# Mutating a helical minibinder against a DUF779 domain-containing protein

Target, a DUF779 domain-containing protein or one domain of it: MPHETAAEEARVGGAPPARAPEAVAAPSRVDVTPEAAAFLVVLTAQHGPLMFHQSGGCCDGSSPMCYPVGFFRVGAVDVHLGDLHVDGIDPIEVYMSRSQFEYWKWTHLTIDVVPGRGAGFSVESPEGKRFLIRSRLLVDDELEAFGLAAPTGA

Starting binder, 68 residues: SRRELYERQYRQGEEFFRRMMRSYRRARRRAEEEGDEDWLEYLRDTEADFRRQYEQQQRELRELIRQH

The predicted pose of the binder on its target:
């Protein structure tokens, strides 16, 4: 028997209806440009699953390292910042050293790619391209979601 | 086991090294054909840095494997 009526019982009169949960997508600290995403598909075909690690650079425009999964040892000094979701490949984990996280924890990071010289161990280094970080401050809703909002007065 | 984890990382490192050496070789051949001497110098320096870091990581993994 269809139960469509039971789903509508949440609309009981008297009190205002409970607000439907807004589509709360968990915010991410990381994203990827379409250009970088397309390049990551190519690199994944060459190297298998990939990950990013940021250990240096304090500013917008710094370059994260891109490694095949299993090559770079992630340890207790690293923070998992989030995952990049790129159609056609496994999610790409993004890590940051704890010291770098102290500078970046209030920011959103987008991984982009430009012509240039990649860093030594990074998979793109022979390809004439360089990954770089585009950054912005997290907005209030994002800060609250990550537990970074300033406490309100009690 | 921890030994099995380190042995897997060692083999993954070897595979990555082989793929990257092929990529550097292709890039060097292209730079030579185009006469791009600055790019060729970059490629040689970067490949040398990769090899040094790779050799260091593989030494560390061998020591971890011996300890476990």
């Amino acid at each position: 028997m269809p139960h469509e009526t039971a789903a509508e019982e949440a609309r009981v009169g008297g009190a205002p209806p409970a607000r439907a949960p807004e589509a709360v997508a968990a915010p991410s600290r990381v994203d990827v440009t379409p250009e970088a995403a397309a390049f990551l598909v190519v690199l994944t075909a060459q190297h298998g699953p990939l990950m990013f690690h940021q250990s240096g650079g304090c500013c917008d425009g710094s370059s994260p390292m891109c490694y095949p999964v299993g090559f770079f040892r992630v340890g207790a000094v690293d923070v998992h910042l989030g995952d990049l979701h790129v159609d056609g490949i496994d999610p790409i984990e993004v890590y940051m050293s704890r010291s770098q996280f102290e500078y970046w924890k209030w920011t959103h990071l987008t991984i982009d790619v430009v012509p240039g010289r990649g860093a030594g161990f990074s998979v793109e280094s022979p390809e004439g391209k360089r990954f770089l970080i585009r950054s912005r401050l997290l907005v209030d809703d994002e800060l609250e979601a990550f537990g970074l909002a300033a406490p309100t007065g009690a | 086991s921890r030994r099995e984890l380190y042995e897997r990382q060692y083999r993954q490192g070897e595979e990555f090294f082989r793929r990257m050496m092929r990529s550097y070789r292709r890039a060097r051949r292209r730079a030579e054909e185009e006469g791009d001497e600055d790019w060729l110098e970059y490629l040689r320096d970067t490949e040398a840095d990769f090899r040094r870091q790779y050799e260091q990581q593989q030494r560390e993994l061998r020591e971890l494997i011996r300890q476990h």

The site on the target consisted mostly of loops. One stretch presented P68, G70, F71 and R73, and another ran from R117 to G128, exposing nonpolar F121, V123 and P126. A target helix added Q46 and H47. The binder lay against this surface with two helices.

All structures and effects on binding were computed with a model, not measured. Each mutant was compared with the parent sequence, meaning the best design at that point.

## Helix 1 and the target loops

The first mutant combined Q12N and S23L, at positions touching the target's G70 and P126, respectively. The pair was expected to make little difference and was not kept. N12 added a hydrogen bond to the target's G70 backbone and L23 reached its Q46, while the binder's A27 lost contact with P126. Gains and losses may have cancelled.

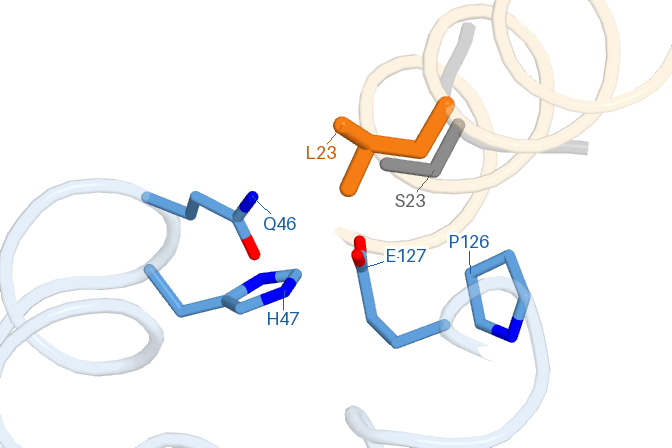
S23L near target Q46, H47, P126 and E127, with the old side chain gray, the new one orange and target residues blue. Here and below, any dashes link polar atoms that lie close in one sampled model; only those that persist from model to model count as bonds in the text.

Q9T and S23W replaced residues that rested against the target's R73 and P126. Together they were expected to hurt badly. The binder could not be placed reliably, leaving no contacts to interpret. Tryptophan may have been too bulky, but the shorter side chain at position 9 could also have been responsible.

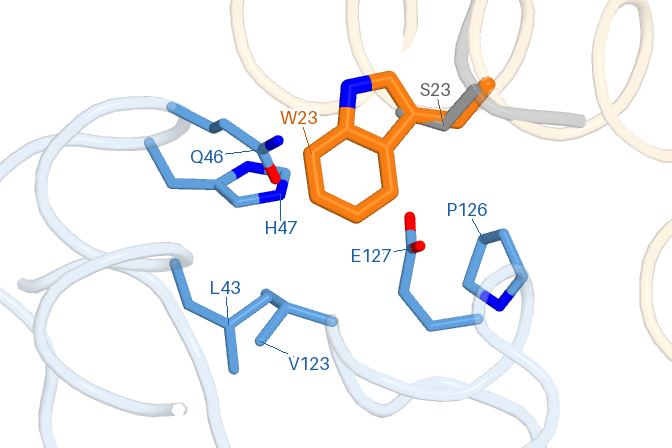
S23W with target residues including Q46, H47, V123 and P126.

F16Y added a hydroxyl to a ring seated against the target's P68, F71 and V123. This was expected to help, and the mutant became the parent sequence. Y16 kept those contacts, reached the target's H47, and hydrogen-bonded to the backbone of its F121 and V123. Loops often leave backbone groups available for bonding, and tyrosine probably satisfied these without sacrificing aromatic packing.

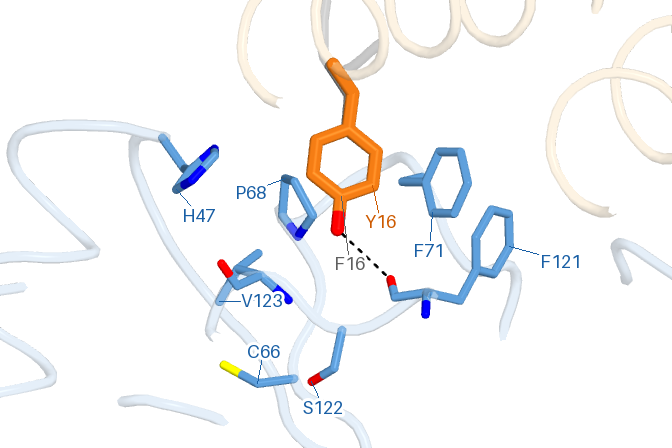
F16Y among target residues including H47, P68, F71, F121 and V123.

A27Y put a large ring where alanine had only grazed the target's P126. It was expected to hurt severely, and no dependable binding pose emerged. There was probably too little room for tyrosine between helix and loop.

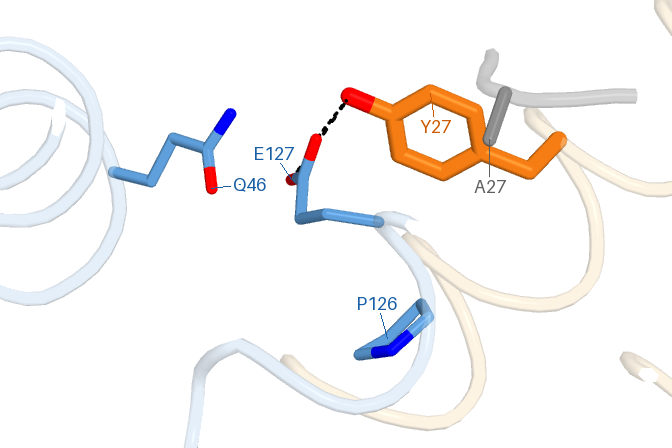
A27Y beside target Q46, P126 and E127.

## Around the target's F71 and V123

G13A changed a helix 1 glycine that just brushed the target's F71, while E60L changed a helix 2 residue with no consistent target contact. The predicted effect was neutral, so the parent sequence stood. The new methyl of A13 settled against F71, apparently too small a gain to matter, and L60 still found no steady partner.

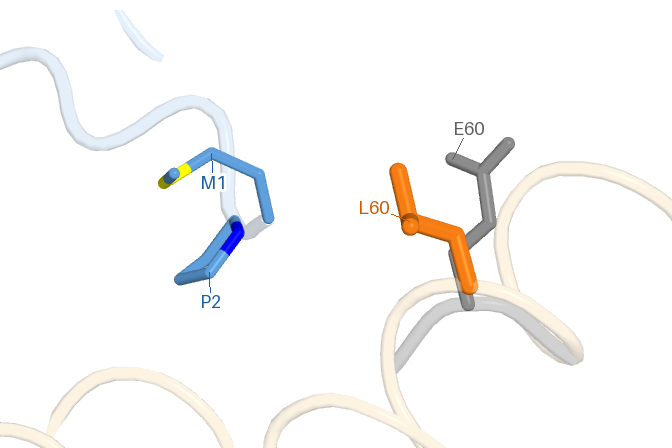
E60L with target M1 and P2.

The next mutant paired M20H with Q57V. The methionine had lain against the target's H47, V123 and P126, and the glutamine against its F71. These mutations were expected to hurt greatly. H20 formed hydrogen bonds with the target's G120, S122 and S125, and V57 met its F121, but the binder shifted, and positions 16, 19 and 20 all lost their packing against H47. New polar bonds seemingly could not replace the original fit, although neither mutation was tested alone.

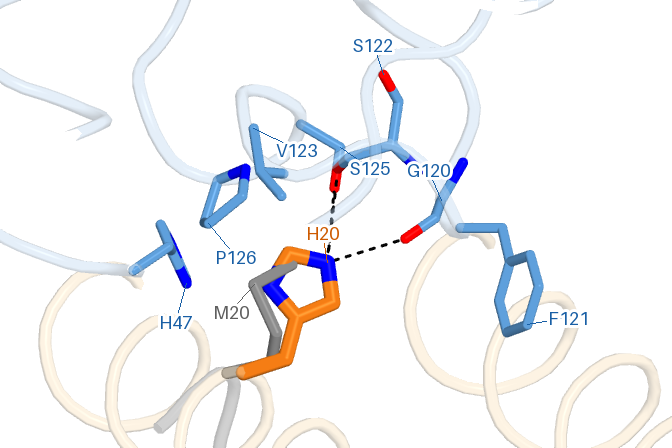
M20H with target residues including H47, G120, S122, V123 and S125.

R2K, at a position without steady target contact, came with Y16W, which replaced the tyrosine bonded to the target's F121 and V123 backbone. This mutant was expected to hurt binding substantially. K2 made no lasting contact. W16 retained most of the nonpolar packing but neither backbone bond, and the binder's R19 lost a hydrogen bond to the target's H47. Position 16 was the likelier cause, through added bulk or the missing hydroxyl.

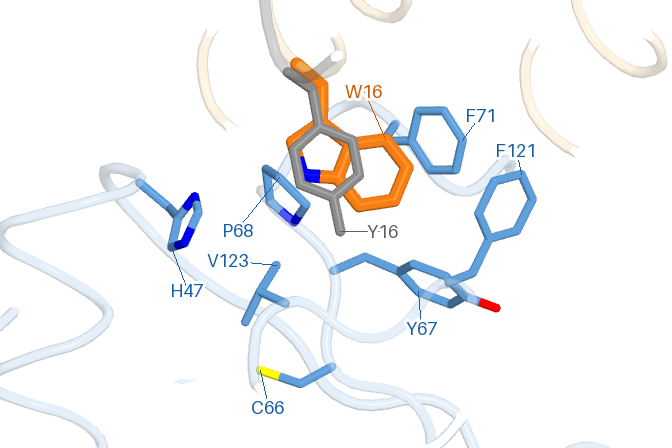
Y16W with target residues including H47, P68, F71, F121 and V123.

## Along the target's R117 to G128 loop

Y42F removed the hydroxyl from a helix 2 tyrosine that leaned on the target's R117 and hydrogen-bonded to the backbone of its G118 and S125. The mutation was expected to hurt. F42 still touched R117 but made neither bond, suggesting that the hydroxyl helped fasten the binder to this loop.

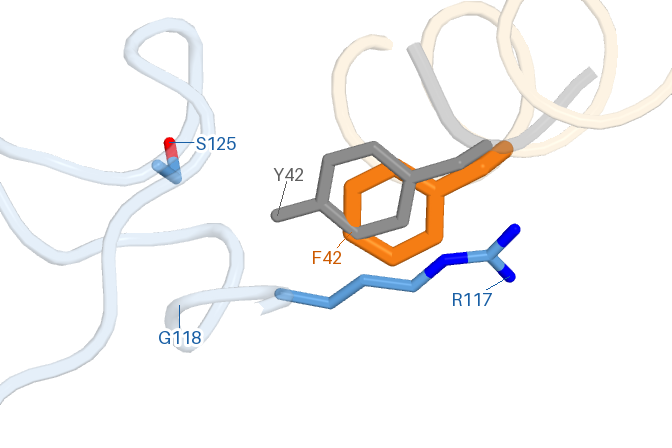
Y42F beside target R117, G118 and S125.

Y24Q replaced a helix 1 tyrosine that covered the target's P126 and hydrogen-bonded to its S125. It was expected to hurt considerably, and the model found no trustworthy placement for the binder. Aromatic rings stack well against proline, and glutamine probably could not supply an equivalent surface.

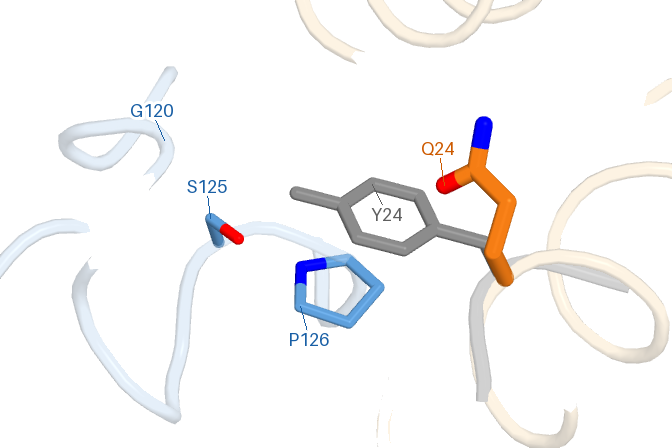
Y24Q, laid onto the parent sequence's pose, with target G120, S125 and P126.

Q57E introduced a negative charge where glutamine had touched the target's F71. Expected neither to help nor to hurt, it was left behind. E57 lay against the target's F121 instead, so the similarly shaped side chain may simply have traded one aromatic neighbor for another.

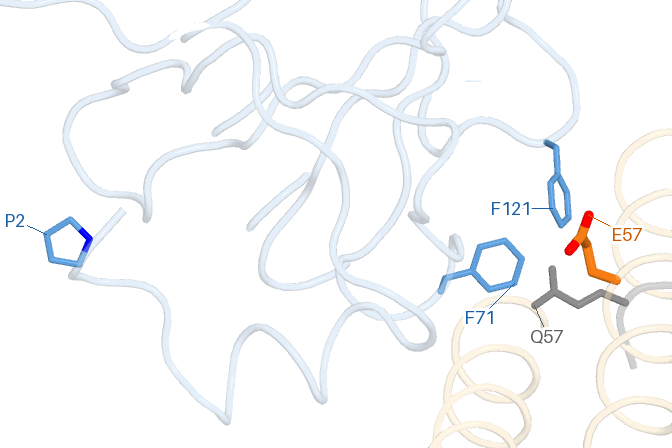
Q57E with target P2, F71 and F121.

Y24R put arginine in place of the tyrosine contacting the target's S125 and P126. This was expected to hurt sharply. R24 kept both contacts and added a bond to the target's G120 backbone, yet other helix 1 contacts with H47 and P126 were lost. Taken with Y24Q, this suggested that the ring mattered more than hydrogen bonding here.

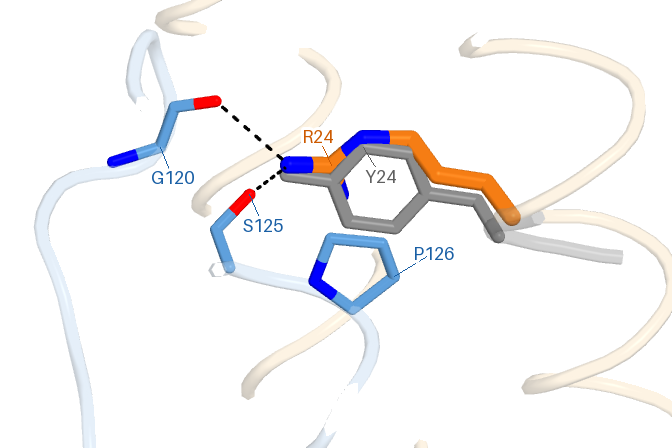
Y24R beside target G120, S125 and P126.

## Facing the target's H47 and F121

R19S shortened a helix 1 residue that touched and hydrogen-bonded to the target's H47, and Q53L replaced a helix 2 glutamine lying on its F121. The combination was expected to help greatly, and both mutations joined Y16 in the parent sequence. S19 preserved both interactions with H47, while L53 covered the target's G120 as well as F121. The binder's Q12 gained contact with the target's F71, although a few contacts disappeared, including the bond from binder Y24 to target S125. Leucine probably suited the phenyl ring better than a polar amide did, and serine may have held H47 with less loss of flexibility. Their contributions could not be separated.

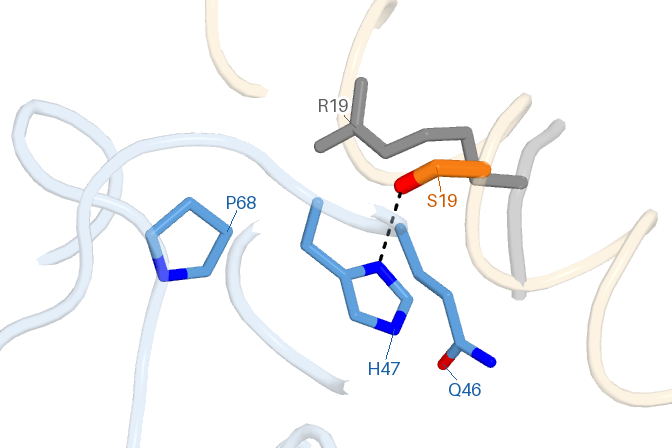
R19S beside target Q46, H47 and P68.

Y16F and S19E altered the tyrosine bonded to the target's F121 and V123 backbone and the serine bonded to its H47. They were expected to hurt badly. F16 kept the packing but lost the backbone bonds, E19 scarcely reached H47, and the binder's M20 lost that histidine too. This agreed with the earlier benefit of the hydroxyl at position 16, though glutamate may have added to the damage.

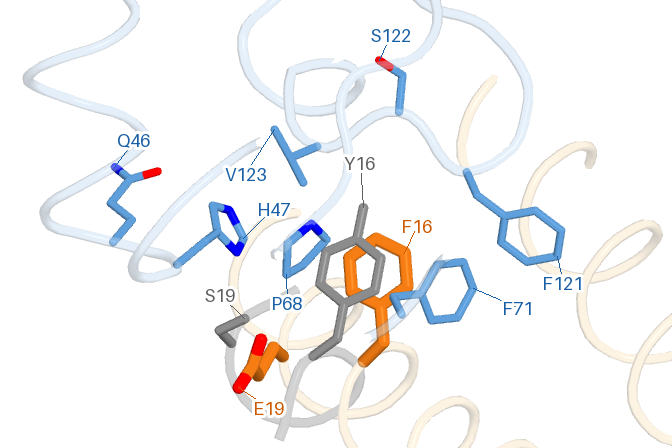
Y16F and S19E with target residues including H47, F71, F121 and V123.

## Beside the target's P126 and along helix 2

S23G and A27L changed two small residues that both rested on the target's P126. The pair was expected to hurt severely. G23 hardly met the proline, L27 stayed against it, and the binder shifted, with its Q9 and Q12 losing their hold on the target's G70 and F71 stretch. Leucine may have pushed helix 1 aside, while glycine may have made it less stable.

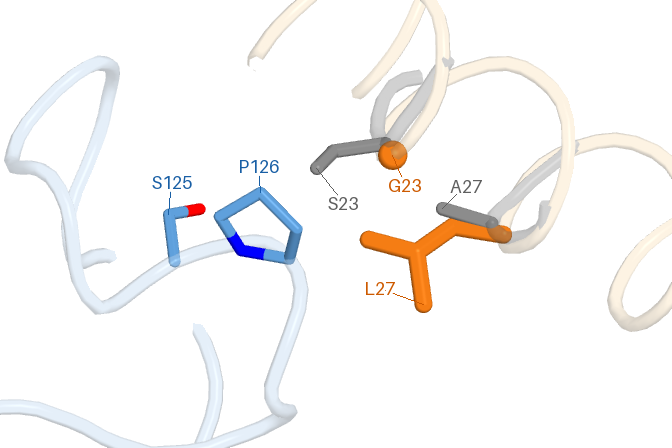
S23G and A27L near target S125 and P126, with the old binder laid onto the new pose.

L53D and Q57E placed acids where leucine had covered the target's G120 and F121 and glutamine had bonded to its F71 backbone. This mutant was expected to hurt. D53 lost G120 and E57 lost the backbone bond, although salt bridges formed from binder E57 to target R73 and from binder R30 to target E127. Since Q57E alone had been neutral in an earlier parent sequence, the charge at position 53, beside a nonpolar ring, was the likelier problem.

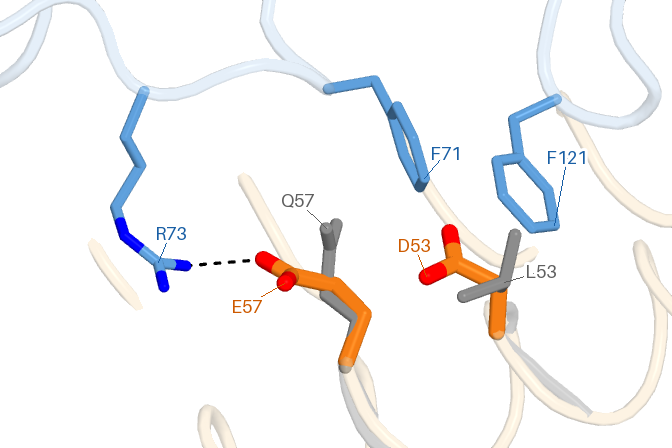
L53D and Q57E near target F71, R73 and F121, with the old binder laid onto the new pose.

A27F and L53M replaced the alanine on the target's P126 and the leucine on its G120 and F121. They were expected to hurt a great deal. F27 touched the target's P126 and E127, M53 kept only F121, and the binder's Q9, Q12 and S19 lost contacts with the target's F71 or H47. Crowding at position 27 would fit the other large residues tried there, but methionine could have contributed.

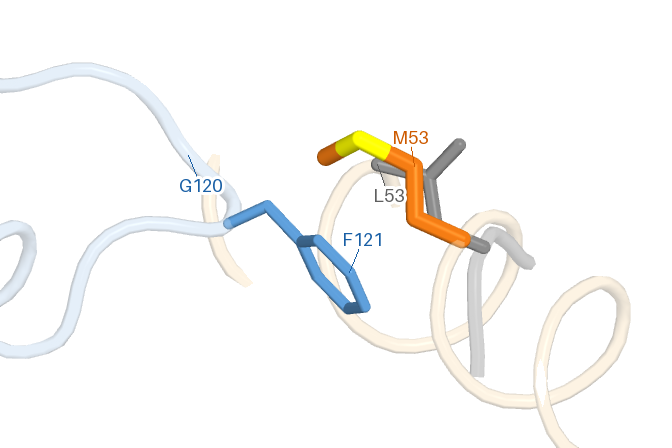
L53M beside target G120 and F121.

## The whole interface

The best design carried F16Y, R19S and Q53L. Together they were expected to help greatly relative to the starting binder, and the interface was predicted with confidence.

Final binder: SRRELYERQYRQGEEYFRSMMRSYRRARRRAEEEGDEDWLEYLRDTEADFRRLYEQQQRELRELIRQH

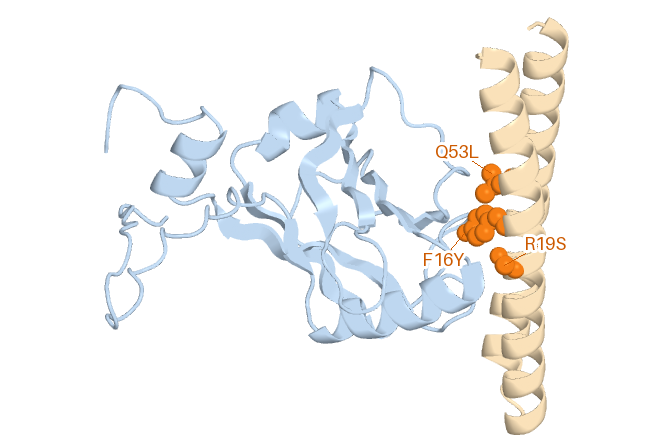
The final complex, with the target pale blue, the binder pale orange and side chains that differ from the start as orange spheres.

The predictions favored nonpolar packing on the target's loops, supported by hydroxyls that reached their backbone. Tyrosine was preferred at binder position 16, bonding to target F121 and V123, and at position 42, beside target R117 and S125. Around the target's P126, they favored the binder's aromatic Y24, flexible nonpolar M20 and small A27. Serine at 19 and leucine at 53, facing target H47 and F121, were favored as a pair. Support for M20 likewise came only from a double mutant.

The predictions argued against bulk at binder position 27, removing the ring at 24 or the hydroxyls at 16 and 42, and probably an acid at 53. Extra hydrogen bonds or salt bridges did not rescue mutants that disturbed the existing fit.